Q: The target is the anti-sigma B factor antagonist from Streptomyces: MTGTKDFQAITLVREDRTTIVVSGELDHATSPQLQEAADQALADRPHRIEVDFDQVTFCDFSGLNVLLGARATFLGSRASTCVETPFTVVRAHAPVTRLFQLTEAGPLFGIERPPSRSRSSTSS

The starting antibody Fv, numbered sequentially along each chain, is: VH: EVQLVQSGAEVKKPGSSVKVSCKASGYTFTFYNMHWVRQAPGQGLEWIGEIDLVNDKINYNQKFKDRATLTVDKSTSTAYMELSSLRSEDTAVYYCARLGIGKPPDGLQIIWGQGTLVTVSS VL: DIQMTQSPSSVSASVGDRVTITCKASQGVDDLLAWYQQKPGKSPKLLIYAADNLQSGVPSRFSDSGSGTDFTLTISSLQPEDFATYFCQQLAESPKTFGGGTKVEIK

In silico complex, binder last:
């Protein structure tokens, strides 16, 4: 519990995409494990990479930097520009999505920015 | 080194248009949004709009939607802001800005152009 | 649109004084707020964002607090280089609006 991180990054190869399933806290100490999983995913030259953040409880700039680097490598290894977003982050949740919103990195990964609203943050 | 270098000062007559350029260097231009902001003399900052270069989407401040046009030339890493039907109250310094992630330990980085003075007078 | 109300519009202060500047958002912006310093003839400079994240090279006498709608920038002991205009900006939604600014002047 104290200082222990149940961090995992697991690469799952599927017919039409490769999914990196990430769980736990993504920070400076754990980001090398994400880097390794991303390197494994990139080695197979998949058509799409999807990073599943459903079980990610924390992400800081170290984690975002790994994602940016992996995306850049993935796109640089492809022959043509794809109109769709072939490197995505999916199922991220509110504390983590704040980082993507703050840095305006959401569009790079297919994350929609929050819709405009006239209500207070007490709405759910 | 990340830089945004803007075109030089302009003097315009009411009713005309101005097109301000913003050349980016030192980063991958298409990975970041480009923002445009203006500041009238002695006044605060006013957000004009942004262009999302990943999705090719533009958000305008509603105040400027009918007169402002944001474009880019990806081949030269240059953003443009055009403002039409100029009035004297459009006299301001116009800035481009790129918001994004900085180098560690910095998280958020905002890079500003040096500003372009546009003067609208009879 | 989210309106940002910044106060005071100006403050006269002496070196060593504690200066407090506030911004109020018309609707919740979580902690998605940035503070800028601007000196005459210069572009704005980012100081702090998202609850006490100081930019590199910004002295620790600068701090911010708040979330939701009410935000405060504090300069704990004013220095000669701190006489400038300060702005807040909400980063929660477009248009990404600014506060009206606070000019910090030498007394």
């Amino acid at each position: 519990m104290t200082g222990t991180k149940d961090f995992q990054a697991i690469t799952l190869v599927r017919e039409d995409r490769t999914t990196i399933v990430v769980s736990g806290e993504l920070d400076h100490a754990t980001s090398p494990q994400l880097q390794e999983a991303a390197d494994q995913a990139l080695a197979d030259r998949p058509h799409r990479i999807e990073v599943d953040f459903d079980q990610v409880t924390f992400c800081d700039f170290s984690g975002l930097n790994v994602l940016l680097g992996a995306r850049a490598t993935f796109l640089g290894s492809r022959a043509s520009t794809c109109v769709e977003t072939p490197f995505t982050v999916v199922r991220a949740h509110a504390p983590v999505t704040r980082l993507f919103q703050l840095t305006e990195a959401g569009p790079l990964f297919g994350i929609e920015r929050p819709p405009s609203r006239s209500r207070s943050s007490t709405s759910s | 080194e990340v830089q945004l270098v803007q075109s030089g000062a302009e003097v315009k007559k009411p009713g005309s248009s101005v097109k301000v350029s913003c050349k980016a260097s030192g980063y991958t231009f298409t990975f970041y949004n480009m923002h445009w902001v203006r500041q009238a003399p002695g006044q605060g900052l006013e957000w004009i709009g942004e262009i999302d270069l990943v999705n090719d989407k533009i958000n305008y401040n509603q105040k400027f939607k009918d007169r402002a046009t944001l474009t880019v030339d990806k081949s030269t890493s240059t953003a443009y802001m055009e403002l039409s039907s100029l009035r004297s109250e459009d006299t301001a310094v116009y800035y481009c800005a790129r918001l994004g992630i900085g180098k560690p330990p910095d998280g958020l980085q905002i890079i500003w152009g040096q500003g372009t003075l546009v003067t609208v007078s009879s | 649109d989210i309106q940002m109300t910044q106060s005071p519009s100006s403050v006269s202060a002496s070196v060593g004084d504690r200066v407090t500047i506030t911004c109020k958002a018309s609707q919740g912006v979580d902690d998605l707020l940035a503070w800028y310093q601007q000196k005459p003839g210069k572009s704005p400079k980012l100081l702090i964002y998202a609850a006490d994240n100081l930019q590199s090279g910004v002295p620790s006498r600068f701090s911010d607090s708040g979330s939701g709608t009410d935000f405060t920038l504090t300069i704990s002991s004013l220095q000669p280089e701190d006489f400038a205009t300060y702005f807040c900006q909400q980063l929660a939604e477009s248009p990404k609006t600014f506060g009206g600014g606070t000019k910090v002047e030498i007394k």

A: All structures and outcomes here are computed predictions, not measurements, and real binding may differ.

Q: Is VH I101V bad news for binding?

A: Yes, predicted binding suffers. In CDR-H3, I101 nestles against the target's F61, L64, L68 and T103, a mostly hydrophobic patch on its helices. Valine is one carbon shorter, and the variant has no reliable binding pose. The patch probably needs isoleucine's extra reach, so the starting design stays.

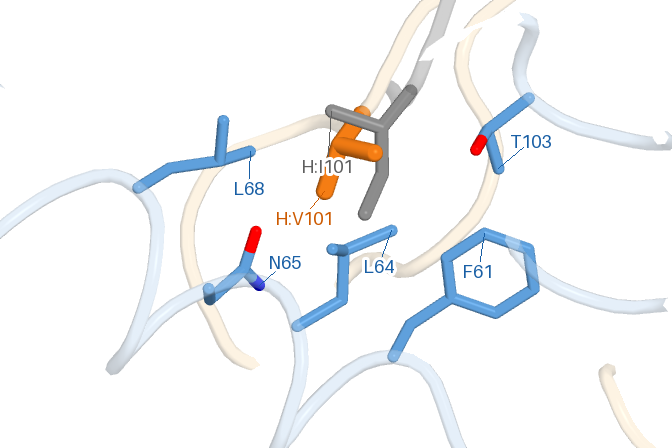
VH I101V, with the old side chain in gray, the new one in orange, and target residues F61, L64, N65, L68 and T103 in blue. Only one of the repeated predictions is pictured each time, with dashes for its possible hydrogen bonds; the description keeps to bonds found in a majority of the models.

Q: I'm thinking about VH N55V. Is it worth it?

A: Probably not, as binding is predicted to fall. N55, in CDR-H2, only grazes the target's P107, yet with valine the antibody cannot be placed with confidence. So light a contact doesn't explain the loss.

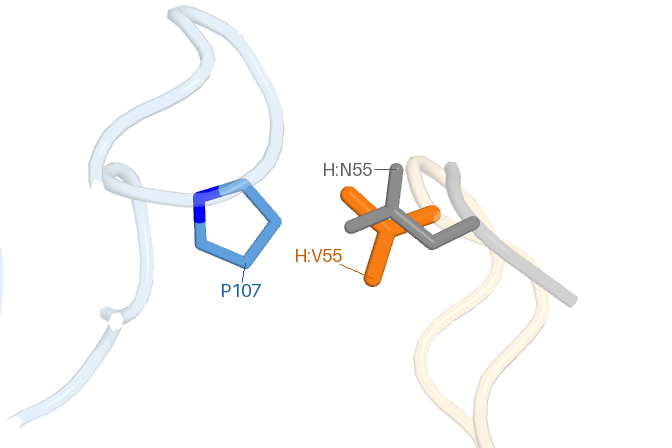
VH N55V beside the target's P107.

Q: Consider VH F31N. Does it raise, lower or preserve binding?

A: It raises predicted binding by a large margin, and this becomes the best design so far. Both phenylalanine and asparagine at this CDR-H1 position rest against the target's L108, so the contacts alone don't account for the gain. Possibly a small polar side chain fits beside that leucine more easily than a bulky ring.

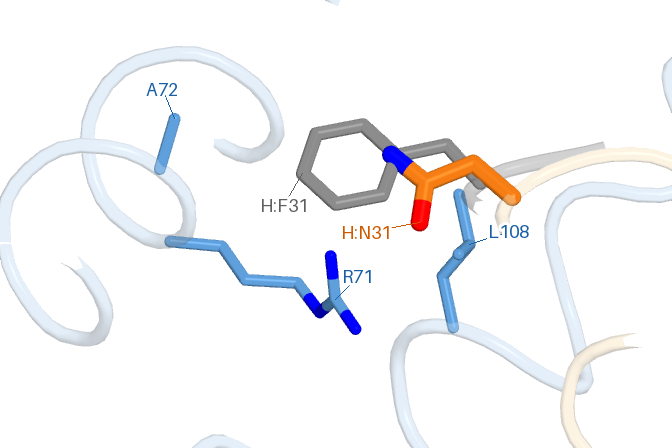
VH F31N with the target's R71, A72 and L108.

Q: With that carried forward, is VH G107L harmful or helpful to the complex?

A: Very harmful, by the prediction. G107, in CDR-H3, just brushes the target's F61, and leucine leaves no convincing complex. Glycine fits tight spaces and allows unusual backbone angles, so leucine may crowd the site or distort the loop. The glycine stays.

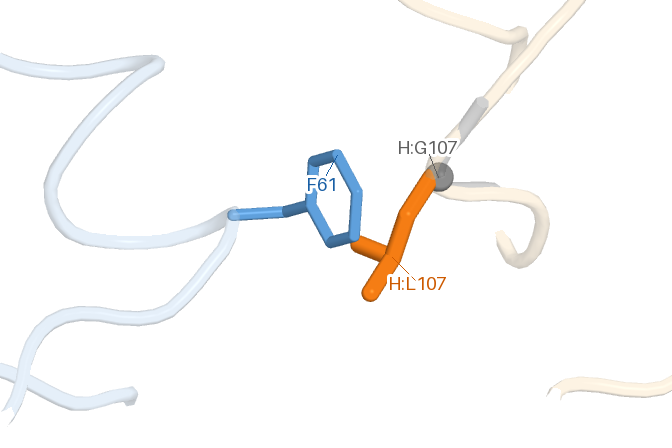
VH G107L near the target's F61.

Q: Does VH V54T spell trouble for binding?

A: Yes, expected binding drops sharply. V54, in CDR-H2, lies against the target's P107, while the threonine variant finds no dependable pose. Threonine has nearly valine's shape but trades a methyl for a hydroxyl, which suggests that the proline ring needs a nonpolar partner here.

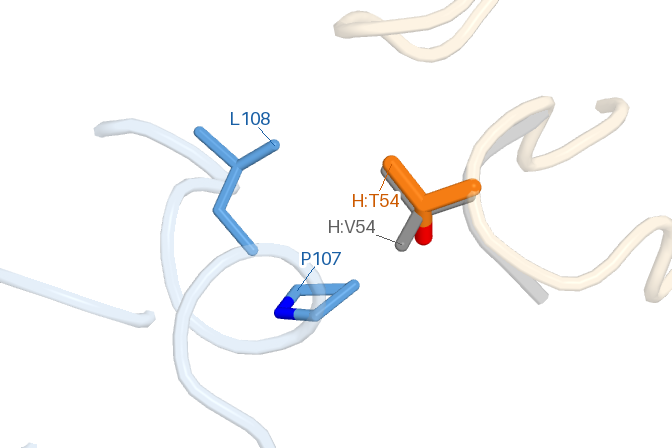
VH V54T with the target's P107 and L108.

Q: Would VL L32W be worth making?

A: Probably not, since a large loss of binding is predicted. L32, in CDR-L1, sits against the target's Q101 and L102. With tryptophan, the placement of the antibody becomes uncertain. The double ring is still hydrophobic, but may be too bulky to lie along that helix.

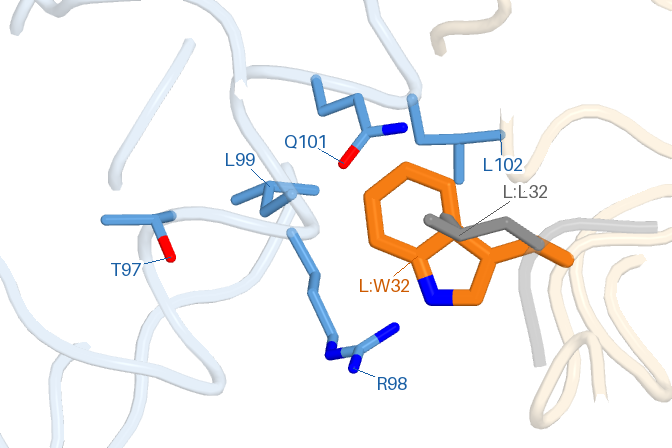
VL L32W among the target's T97, R98, L99, Q101 and L102.

Q: Take VH V54L + VL E93R. Does the pair raise, lower or preserve binding?

A: It greatly lowers modelled binding. Beforehand, VH V54 leans on the target's P107, and VL E93, in CDR-L3, skims the target's Q101 and R117. Afterwards, no trustworthy pose emerges. Leucine may fit the proline poorly, and the new arginine may repel R117, but the effects of the replacements cannot be separated.

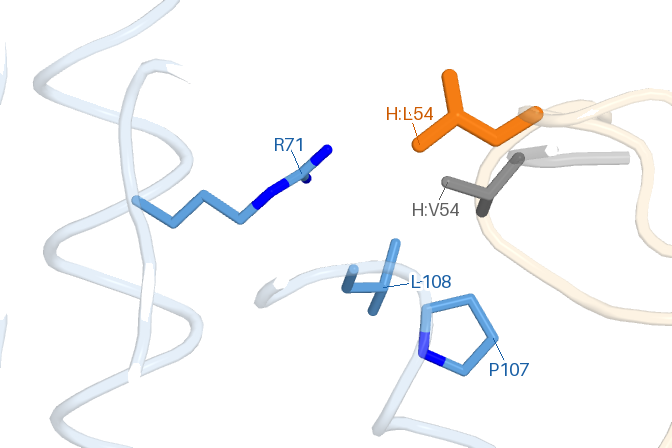
VH V54L with the target's R71, P107 and L108.

Q: Is VH V54I + VH P104K helpful or harmful?

A: Strongly harmful to predicted binding. The pair alters the valine touching the target's P107 and a CDR-H3 proline that lightly meets the target's N65, and the resulting complex is too uncertain to read contacts from. Isoleucine could be too large, or losing proline could loosen the loop. Neither can be blamed alone, and neither is kept.

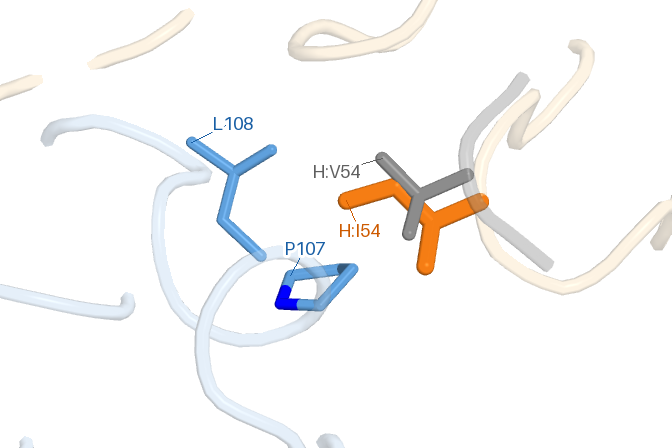
VH V54I beside the target's P107 and L108.

Q: Frankly, is VH E50H bad news?

A: Yes, binding is expected to suffer. E50, in CDR-H2, sits close to the target's E104, so removing its negative charge might look attractive. But histidine makes only glancing contact with E104, and the antibody shifts on the target. The glutamate may help hold the arrangement despite the nearby like charge, and it stays.

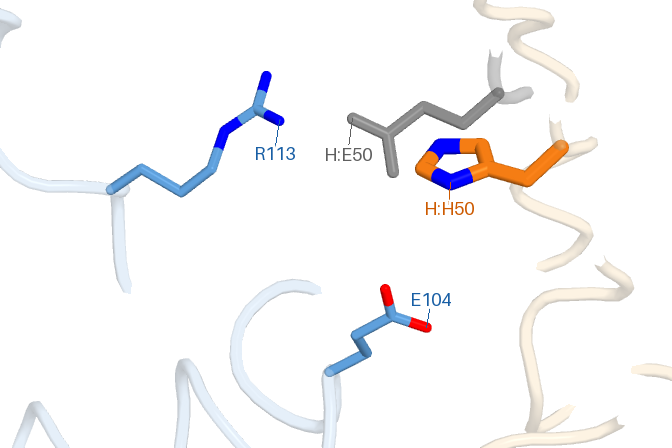
VH E50H with the target's E104 and R113.

Q: How about VL L32E + VL E93Y? Worth it?

A: Probably not, because predicted binding falls steeply. VL L32 had rested on the target's Q101 and L102, with VL E93 at the fringe of the target's Q101 and R117. The variant settles into no clear pose. A charge beside hydrophobic L102 is a plausible cost, though the tyrosine may also contribute.

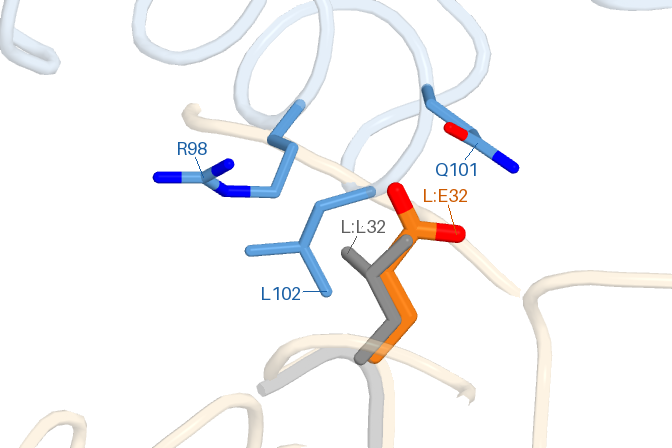
VL L32E near the target's R98, Q101 and L102.

Q: Consider VL A92Y. Does binding rise, fall or hold?

A: It rises in the prediction, making this the best design so far. In CDR-L3, A92 forms a backbone hydrogen bond to the target's Q101. Tyrosine keeps that bond and also lies against the target's R117. Aromatic rings pair well with arginine, so the added contact may explain the gain.

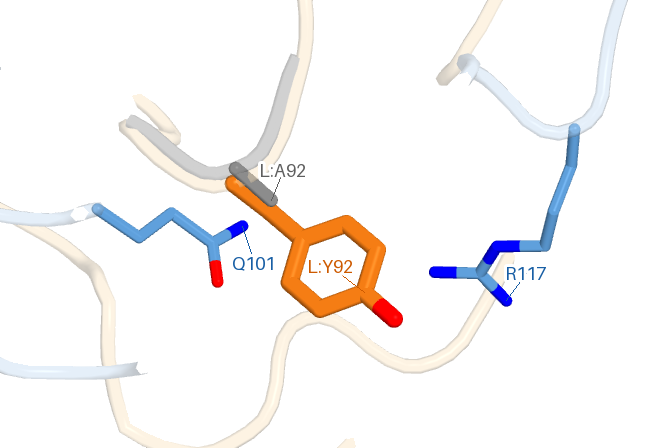
VL A92Y with the target's Q101 and R117.

Q: On that background, does VH L99K harm or help the complex?

A: It is predicted to harm it. L99, in CDR-H3, presses against the target's T103 and E104. Lysine still touches E104 and forms a salt bridge with it, but loses the packing on T103. The new charge pair apparently doesn't repay the lost fit or the cost of taking lysine out of water, so leucine stays.

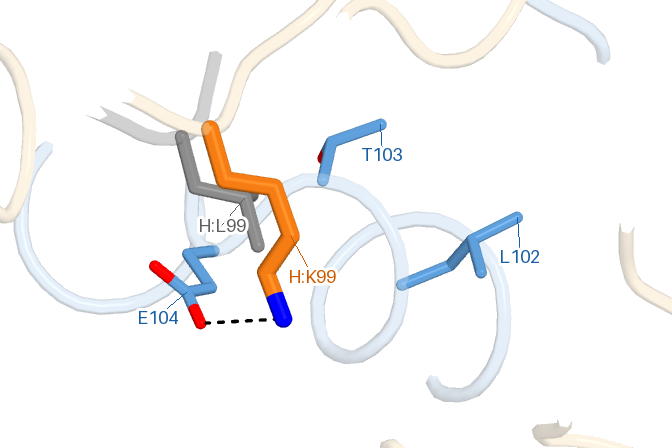
VH L99K beside the target's L102, T103 and E104.

Q: Is VH N33I + VH N59W bad news for binding?

A: No, good news: predicted binding rises, and both replacements join the best design so far. In CDR-H1, isoleucine gives up N33's hydrogen bond to the target's E104 but stays snug against it. In CDR-H2, N59 scarcely reaches the target's R113 and T122, whereas tryptophan packs against R113. A broad ring suits arginine's flat end, although no variant shows which replacement earns the gain.

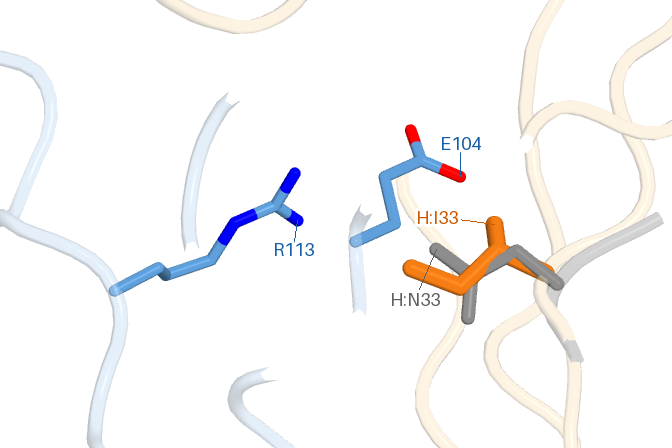
VH N33I with the target's E104 and R113.

Q: I'm weighing VH G100D. Is it worthwhile?

A: Probably not, as a large drop in binding is expected. G100, in CDR-H3, makes slight contact with the target's T103. With aspartate, the antibody takes a different pose, in which the new residue merely grazes the target's F61. There may be no room for a charged side chain in the earlier arrangement.

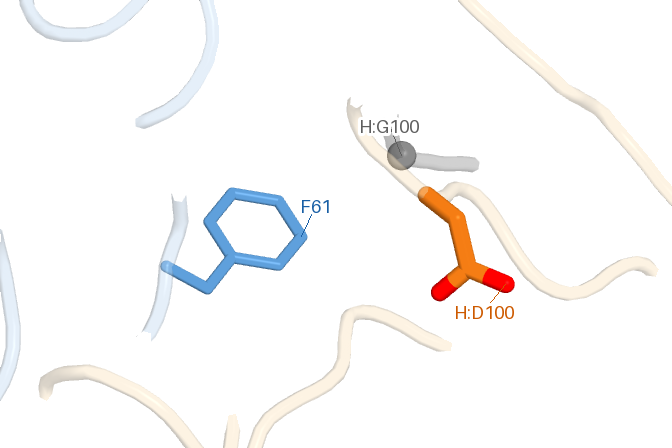
VH G100D near the target's F61.

Q: Which design ranks best overall?

A: The one carrying VH F31N + VH N33I + VH N59W + VL A92Y. It is predicted to bind far better than the start, with moderate confidence in its interface. Its sequence is: VH: EVQLVQSGAEVKKPGSSVKVSCKASGYTFTNYIMHWVRQAPGQGLEWIGEIDLVNDKIWYNQKFKDRATLTVDKSTSTAYMELSSLRSEDTAVYYCARLGIGKPPDGLQIIWGQGTLVTVSS VL: DIQMTQSPSSVSASVGDRVTITCKASQGVDDLLAWYQQKPGKSPKLLIYAADNLQSGVPSRFSDSGSGTDFTLTISSLQPEDFATYFCQQLYESPKTFGGGTKVEIK

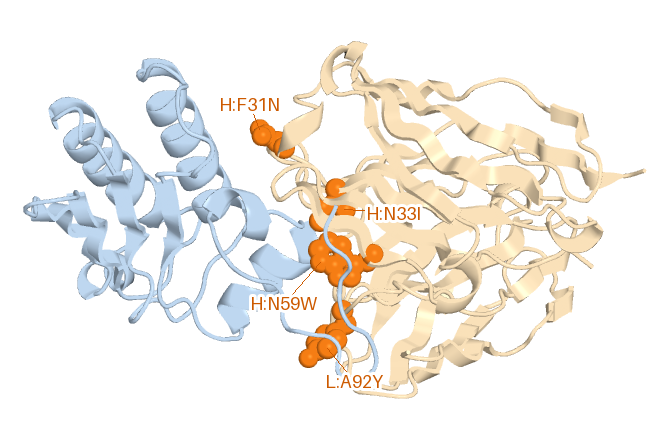
The whole final complex, with the target in pale blue, the binder in pale orange, and side chains that differ from the start as orange spheres.

Q: What does this target want from a binder?

A: The predictions favor closely fitted nonpolar side chains against its helices. VH I101 covers the target's F61, L64, L68 and T103. VH L108, VL L32 and VL Y49 gather around the target's L102, and VH V54 meets the target's P107 and L108. Nearby, VH position 31 does much better with asparagine than phenylalanine.

The target's loop residue E104 takes a hydrogen bond from VH H35, a salt bridge from VL K96, and packing from VH I33 and VH L99. The target's R113 meets VH W59 and forms a salt bridge with VH E50, while its R98 pairs with VL D30. Tyrosine is favored at VL position 92, where the backbone bond to the target's Q101 persists in the final design, though the packing on R117 does not.

The predictions argue against shortening VH I101, making VH V54 polar, putting tryptophan at VL position 32, or replacing VH N55 with valine. They also favor keeping the CDR-H3 glycines, VH G100 and VH G107. Charge matching alone is a poor guide around the target's E104, where both removing a like charge and adding a salt bridge lower predicted binding.